A helical binder lying across a β-sheet has to cover exposed hydrophobic side chains while satisfying the polar and charged groups scattered among them. The site on this target, a DUF4878 domain-containing protein from Paenibacillus, posed just that problem: leucines and an isoleucine sat among serines and threonines, with both acidic and basic residues nearby.

Target sequence: MVYLDHSQLAGDELELVKIANLAAEHQNDGDEQAYFSLFDSKRDPNMKMASYKITKMLLESVSVKSETSALIVALVTTVENGENTRLYSFIKENGKWKITDID

Starting 86-residue minibinder: MSLEEIRRKARILRRLIETETGEPVSEELLDELVEELSKLPKNPSEEQVEEIVDIAVSGEGPVSEEFRDALAELIRYIARWIARNQ

The two are predicted to dock like this:
Amino acid sequence: MVYLDHSQLAGDELELVKIANLAAEHQNDGDEQAYFSLFDSKRDPNMKMASYKITKMLLESVSVKSETSALIVALVTTVENGENTRLYSFIKENGKWKITDID
Amino acid sequence: MSLEEIRRKARILRRLIETETGEPVSEELLDELVEELSKLPKNPSEEQVEEIVDIAVSGEGPVSEEFRDALAELIRYIARWIARNQ
């Protein structure tokens, strides 16, 4: 498993990329509770965690768009589906970054 | 692809807008966003994307160009997501 490299990042960008890495880790571990704990409080309760295993993630961009919104674009490789571009959307909720969606 | 699935993606746009502005996005506006998103081709034109951004922020106070860019980026990803799930 190759996670997003954040060695050159600080502040909000570092926090956001760490959250994306945690989401991938929890998905690979099959830990739904930990996975969804990274999501905001208004998450769709019918949202499902995918069961496929992530093997590699490459960061294309991390962008803080305002004090309350941010996006990550990553190339995500899975065993069954190869490499695909994924969008992570974030809001800041009670001073903490939370995922709203992973595309 | 069902309209309910598109509506779930539209609720992400609503959540970003409401978090950014502090003002509610009506169910009527959400319905309009769902309809407009459902019509998008896989690679929508700049004009198509900007029209939906304008609709999305129509009932809100001023928003930054950076936030408009965030909405535009999400709309483009939603268009590709719809196309993949057709």
């Amino acid at each position: 498993m190759v996670y997003l490299d954040h060695s050159q990042l600080a502040g909000d960008e570092l926090e956001l990329v760490k959250i994306a890495n945690l989401a991938a880790e929890h998905q690979n571990d099959g830990d739904e509770q930990a996975y969804f704990s990274l999501f905001d409080s208004k998450r769709d309760p019918n949202m499902k965690m995918a069961s496929y295993k992530i093997t590699k993630m490459l960061l294309e961009s991390v962008s803080v768009k305002s004090e309350t919104s941010a996006l990550i674009v990553a190339l995500v490789t899975t065993v069954e589906n190869g490499e695909n571009t994924r969008l992570y959307s974030f809001i800041k909720e009670n001073g903490k970054w939370k995922i709203t969606d992973i595309d | 692809m069902s309209l309910e699935e598109i509506r779930r993606k539209a609720r992400i746009l609503r959540r970003l807008i409401e978090t950014e502005t502090g003002e509610p996005v009506s169910e009527e506006l959400l319905d309009e966003l769902v309809e407009e998103l459902s019509k998008l081709p896989k690679n929508p034109s700049e004009e198509q994307v900007e029209e939906i951004v304008d609709i999305a922020v129509s009932g809100e106070g001023p928003v930054s160009e950076e936030f408009r860019d965030a909405l535009a980026e999400l709309i483009r990803y939603i268009a590709r997501w719809i196309a993949r799930n057709q």

All structures were modeled rather than measured, so every effect on binding below is a prediction.

The starting binder used two helices. Helix 1 (positions 8 to 20 at the interface) offered basic side chains to the target's Asp40, Asp44 and Asp101, and laid Leu16 and Thr19 against the target's Ile91. Helix 4 (positions 67 to 84) ran across the strands, from the target's Lys65 and Ser69, over Leu71 and Leu87, to Asp103. Each mutant was built on the best design so far, which I call the parent.

Relative to the parent, F67Y made the binder a much poorer predicted partner for the target. The binder's Phe67, on helix 4, had rested against the target's Ser69. Tyrosine adds only a hydroxyl, which may have lacked room or a hydrogen-bond partner there, but the mutant could not be placed reliably enough to tell.

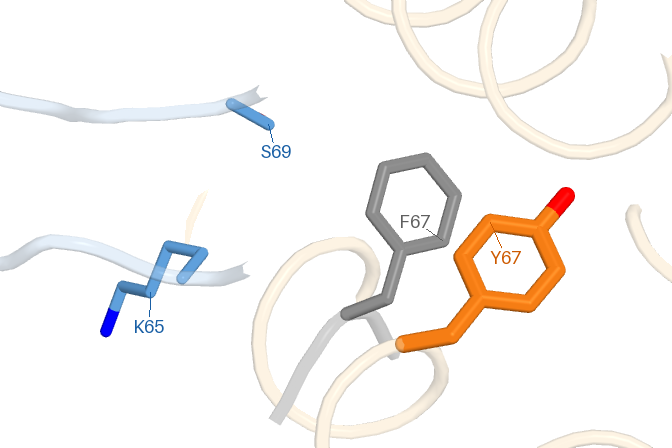
F67Y near the target's Lys65 and Ser69, with the old side chain in gray, the new one in orange and target residues in blue. Dashes in these pictures mark polar contacts in a single prediction; a bond that most other predictions lack is treated as absent in the text.

The binder bearing R15I+L74I was predicted to stick far worse than the parent, and had no dependable binding mode. On helix 1, Arg15 had paired with the target's Asp40, hydrogen-bonded to the Lys42 backbone and leaned on Ile91 and Thr100. On helix 4, Leu74 had covered the target's Leu71 and Leu87. Isoleucine cannot supply arginine's polar contacts, and it branches closer to the backbone than leucine, so either mutation could have been responsible.

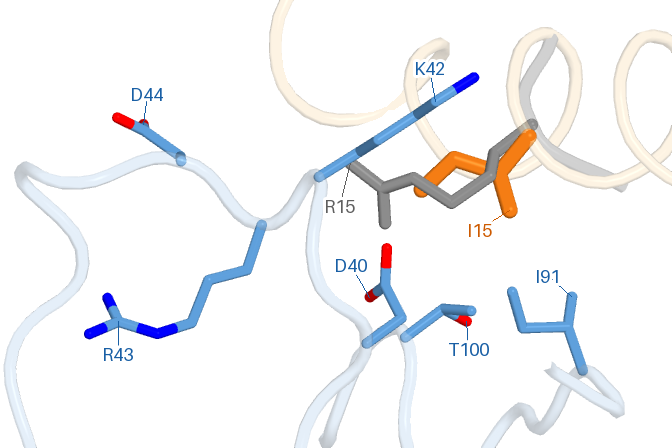
R15I with the target's Asp40, Lys42, Ile91 and Thr100.

Once W81K was made, the modeled interaction was strengthened, and this mutant became the parent. Trp81 on helix 4 had lain against the target's Asp103, whereas the lysine hydrogen-bonded to the backbone of the target's Thr85. A flexible amine plausibly suited this polar patch better than a bulky indole. Other contacts shifted too: the binder's Ile12 reached Asp103 and its Tyr77 reached the target's Arg86, while its Lys9 let go of Asp101 and its Arg15 lost some contact with the target's loop.

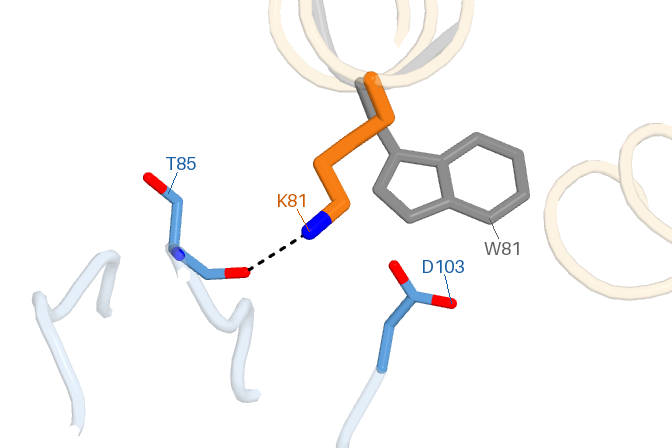
W81K with the target's Thr85 and Asp103, the old binder laid onto the new pose.

K9L+E20K+Y77K gave a far poorer predicted binder than the parent, with no trustworthy placement. The binder's Lys9 had by now formed a salt bridge to the target's Asp103, and its Glu20 a hydrogen bond to the target's Thr68. Its Tyr77 had spread over the target's Thr85, Arg86 and Leu87 and hydrogen-bonded to Asp103. A charge was removed, another reversed and a broad ring lost all at once, so the blame could not be divided.

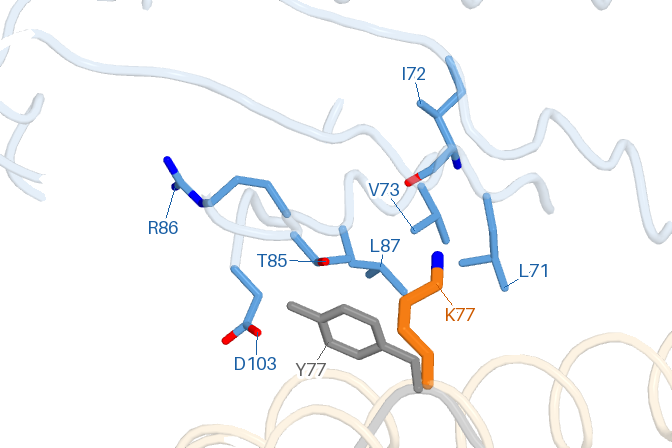
Y77K laid onto the parent's pose, with the target's Thr85, Arg86, Leu87 and Asp103.

With R84L, the binder was expected to hold the target better than the parent did, and the mutation was kept. Arg84 on helix 4 had only grazed the target's Glu83 and Thr85, and the leucine made no lasting contact, so the contacts did not explain the gain. Removing a positive charge near the target's Arg86, or stabilizing the helix, might have helped.

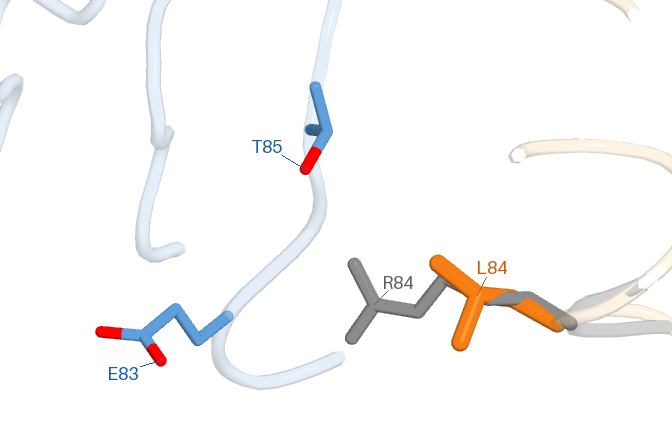
R84L beside the target's Glu83 and Thr85.

K81W severely undermined the predicted interaction. Restoring tryptophan removed the binder lysine's hydrogen bond to the target's Thr85 backbone, and no convincing complex emerged. Since the starting design had managed with tryptophan, its cost may have depended on the neighboring Leu84, but both comparisons favored lysine.

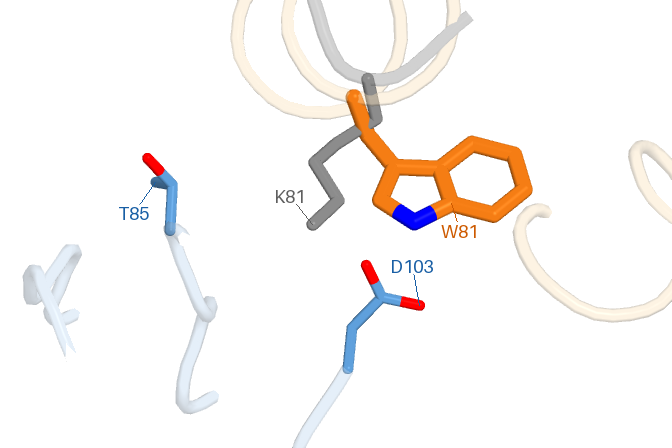
K81W laid onto the parent's pose, with the target's Thr85 and Asp103.

E73V produced a binder predicted to be about equivalent to the parent, which stayed in place. Glu73 on helix 4 had hydrogen-bonded to the target's Ser61 and Ser63, paired with Lys65 and touched Leu71. Valine retained only the Leu71 contact. Those polar interactions were apparently worth little overall, perhaps because exposed groups are served nearly as well by water.

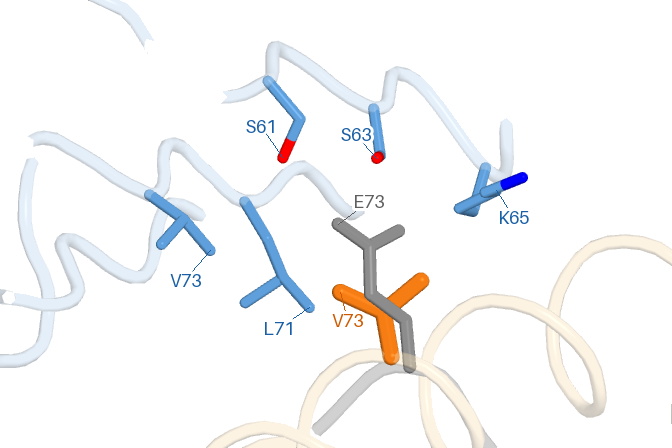
E73V with the target's Ser61, Ser63, Lys65 and Leu71.

The mutant carrying A70G+E73D+R80Y was computed to stick better than the parent and replaced it. All three mutations lay on helix 4. Ala70 had packed against the target's Lys65, while glycine only skimmed Lys65 and Leu71. Asp73 kept the bridge to Lys65 but lost glutamate's other contacts, and Tyr80 traded arginine's bridge to the target's Glu60 for a faint touch on Thr85. The binder's Asp69 also gained a bridge to Lys65. Smaller side chains may have let the helix settle differently, though no single mutation could be credited.

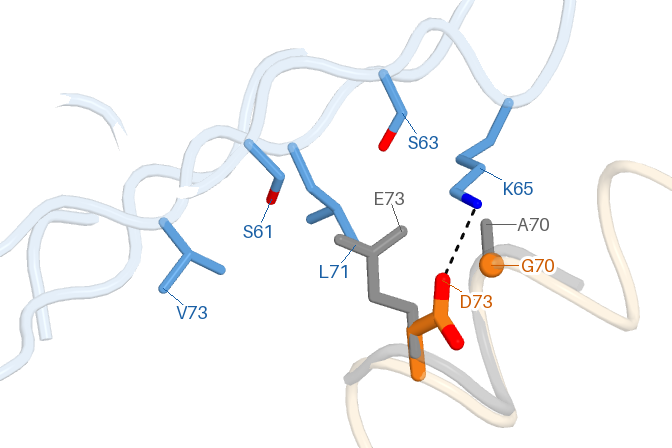
E73D and A70G with the target's Ser61, Ser63, Lys65 and Leu71.

After E66Y+L74S, the modeled interaction was badly weakened and the binder found no reliable seat. Its Glu66 had lain along the target's Lys65, and its Leu74 against the target's Leu87. Tyrosine removed a complementary charge, and serine was probably too small and polar to cover a leucine. Both mutants that altered Leu74 fared very poorly, but each carried a second mutation.

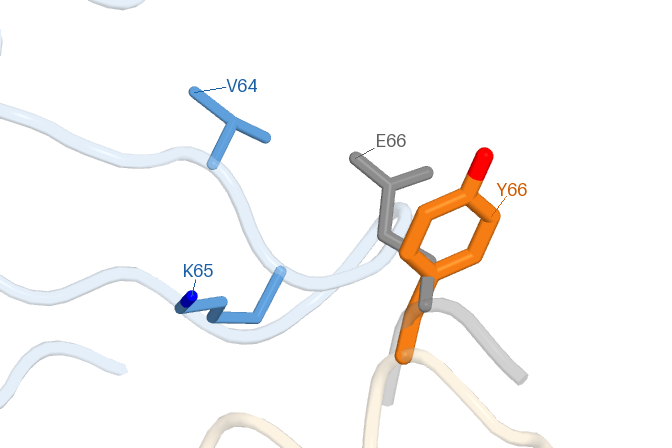
E66Y beside the target's Val64 and Lys65.

Y80Q left predicted binding about level with the parent and was not adopted. The binder's Tyr80 had scarcely reached the target's Thr85, and glutamine made no persistent contact. This suggested that the ring itself had contributed little when it was introduced.

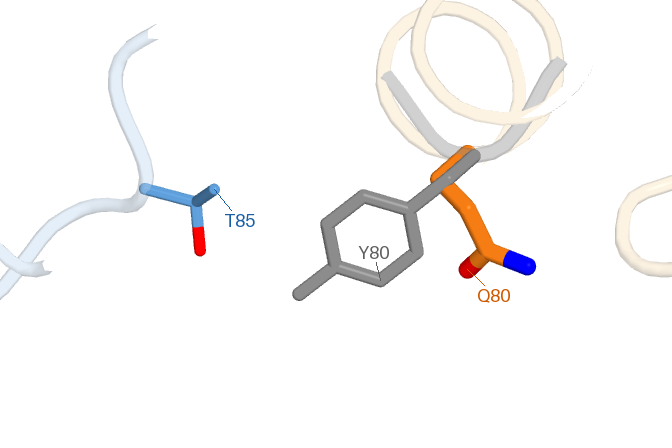
Y80Q near the target's Thr85.

The binder bearing K9R+D73I was predicted to stick far better than the parent, and both mutations were carried forward. Arg9 kept lysine's salt bridge to the target's Asp103, now through a guanidinium group, which can engage both carboxylate oxygens. Ile73 gave up aspartate's bridge to the target's Lys65 and packed against Leu71, a natural partner for a hydrophobic side chain. The binder's Glu66 now paired with Lys65, and its Arg15 reached the target's Glu93 despite coming near Lys42. Meanwhile the binder's Tyr77 and Lys81 lost their earlier hydrogen bonds and its Ile12 left Asp103. The gain could only be assigned to the pair.

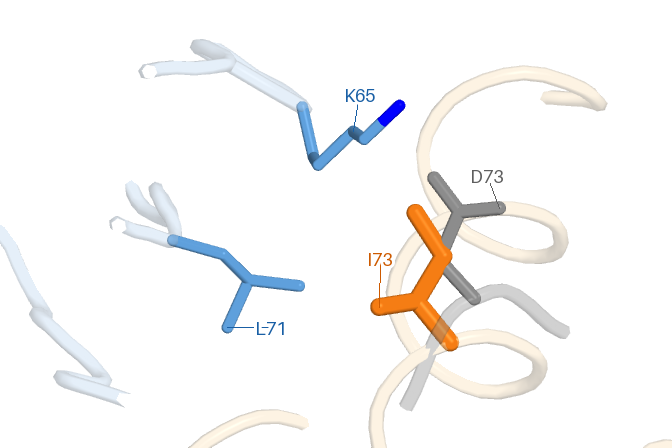
D73I with the target's Lys65 and Leu71.

R9K+E66D sharply undermined the predicted interaction, although both charges were conserved. The binder's Lys9 still bridged to the target's Asp103, but Asp66, one methylene shorter than glutamate, lost the bridge to the target's Lys65 and hardly touched it. The binder's Arg15 also lost the target's Glu93, while its Lys81 returned to the Thr85 backbone. Side-chain reach and shape seemed to matter, at one position or both.

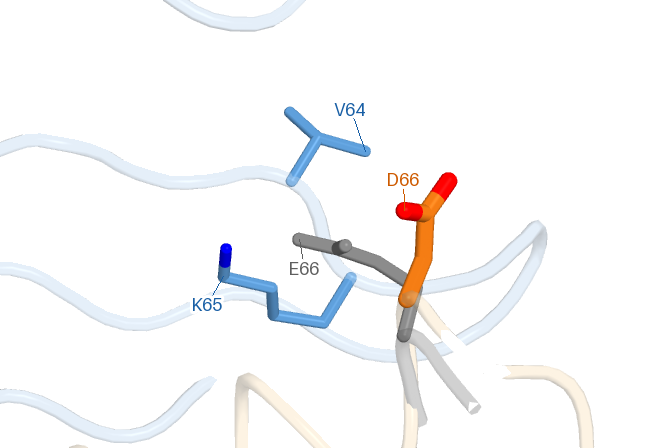
E66D beside the target's Val64 and Lys65.

Made in this newer parent, F67Y again gave a far poorer predicted binder. Phe67 had packed on the target's Ser69 and formed a main-chain hydrogen bond with the Lys65 backbone. Tyrosine lost both and merely brushed Lys65, and over on helix 1, Arg8 lost its bridge to the target's Asp101. With the same result in two backgrounds, the likeliest reading was that the hydroxyl did not fit and disturbed the binder's seating.

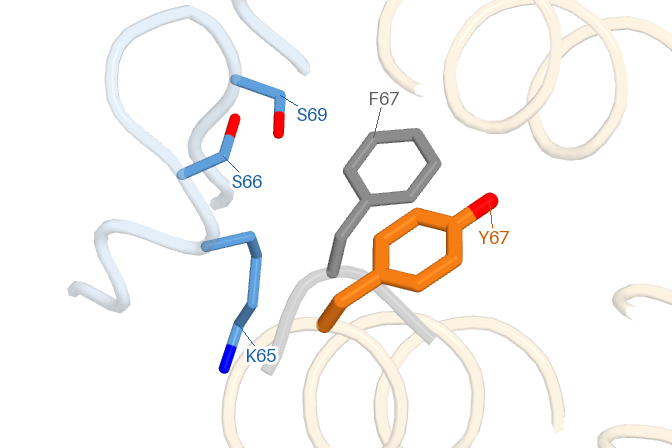
F67Y with the target's Lys65, Ser66 and Ser69.

With I73T, the binder was expected to stick about as well as the parent, which was retained. Threonine, β-branched like isoleucine, still packed against the target's Leu71. Together with the earlier valine result, this suggested a tolerant position that did not require a large hydrophobic group.

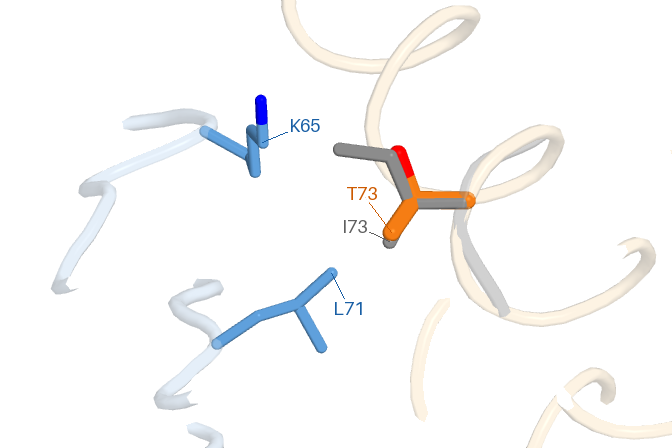
I73T with the target's Lys65 and Leu71.

Once E66L was made, the modeled interaction was plainly weakened. Leucine still lay against the target's Lys65 but could not form glutamate's salt bridge, and the binder's Lys81 also lost contact with the target's Asp103. As a lone mutation, this gave the clearest evidence that position 66 benefited from charge as well as packing.

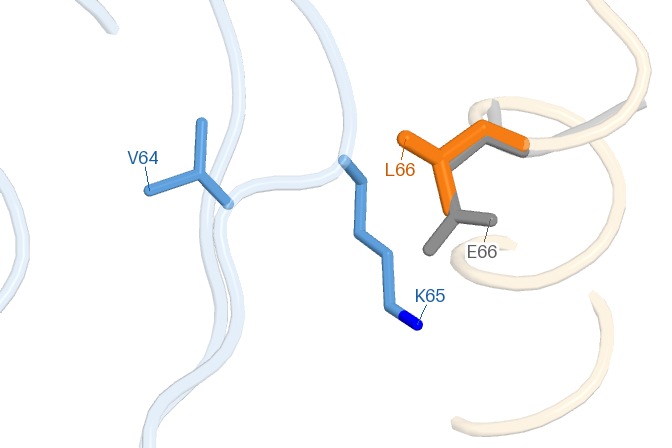
E66L beside the target's Val64 and Lys65.

R8K+R15K+L16K made the binder a far poorer predicted partner, with no credible bound arrangement. On helix 1, Arg8 had bridged the target's Asp101 and Asp103, Arg15 had bridged Asp40 and Glu93, and Leu16 had covered Ile91. Lysine is less able than arginine to span two carboxylates, and at position 16 it would put a charge beside a hydrophobic side chain. Any of these could have contributed.

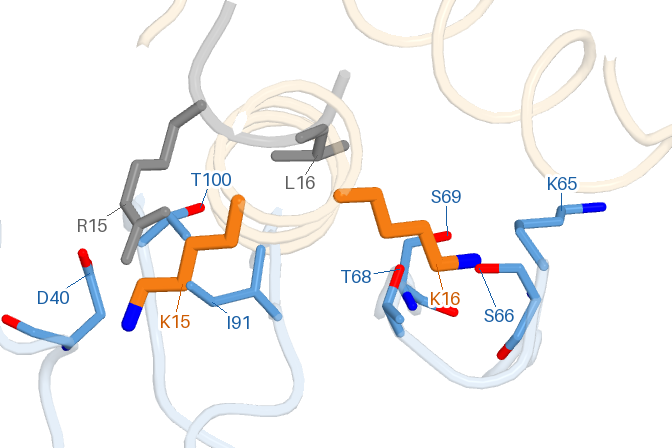
R15K and L16K laid onto the parent's pose, with the target's Asp40, Ser69, Ile91 and Thr100.

The best design overall was therefore the parent established by K9R+D73I. It differed from the start by K9R+A70G+E73I+R80Y+W81K+R84L and was predicted to bind far better, with a confidently modeled interface.

Final sequence: MSLEEIRRRARILRRLIETETGEPVSEELLDELVEELSKLPKNPSEEQVEEIVDIAVSGEGPVSEEFRDGLAILIRYIAYKIALNQ

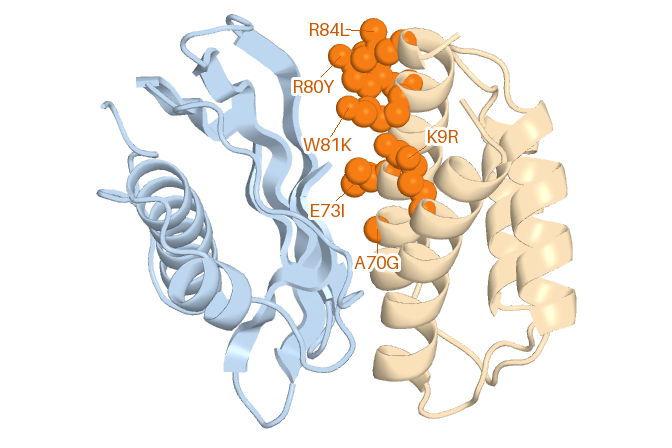
The final complex, with the target in pale blue, the binder in pale orange and side chains that differ from the start as orange spheres.

For this target, the predictions favored a nonpolar center with matched charges on either side. On helix 1, that meant arginines at 8, 9 and 15 facing the target's Asp101, Asp103, Asp40 and Glu93, with Ile12 against Thr100 and Asp101, Leu16 and Thr19 over Ile91, and Glu20 hydrogen-bonded to Ser66 and Thr68. On helix 4, it meant Glu66 and Asp69 around the target's Lys65, with Leu74 and Tyr77 covering Leu87. Several of these were never mutated, or only in combination, so their individual worth remained uncertain.

The firmest predicted preferences came from single mutations in the binder: phenylalanine over tyrosine at 67, glutamate over leucine at 66, lysine over tryptophan at 81 and leucine over arginine at 84. Positions 73 and 80 allowed more freedom. The predictions argued against adding a hydroxyl to the ring at 67, removing or shortening the acid at 66, disturbing the leucines at 16 and 74, or assuming that lysine could stand in for arginine on helix 1.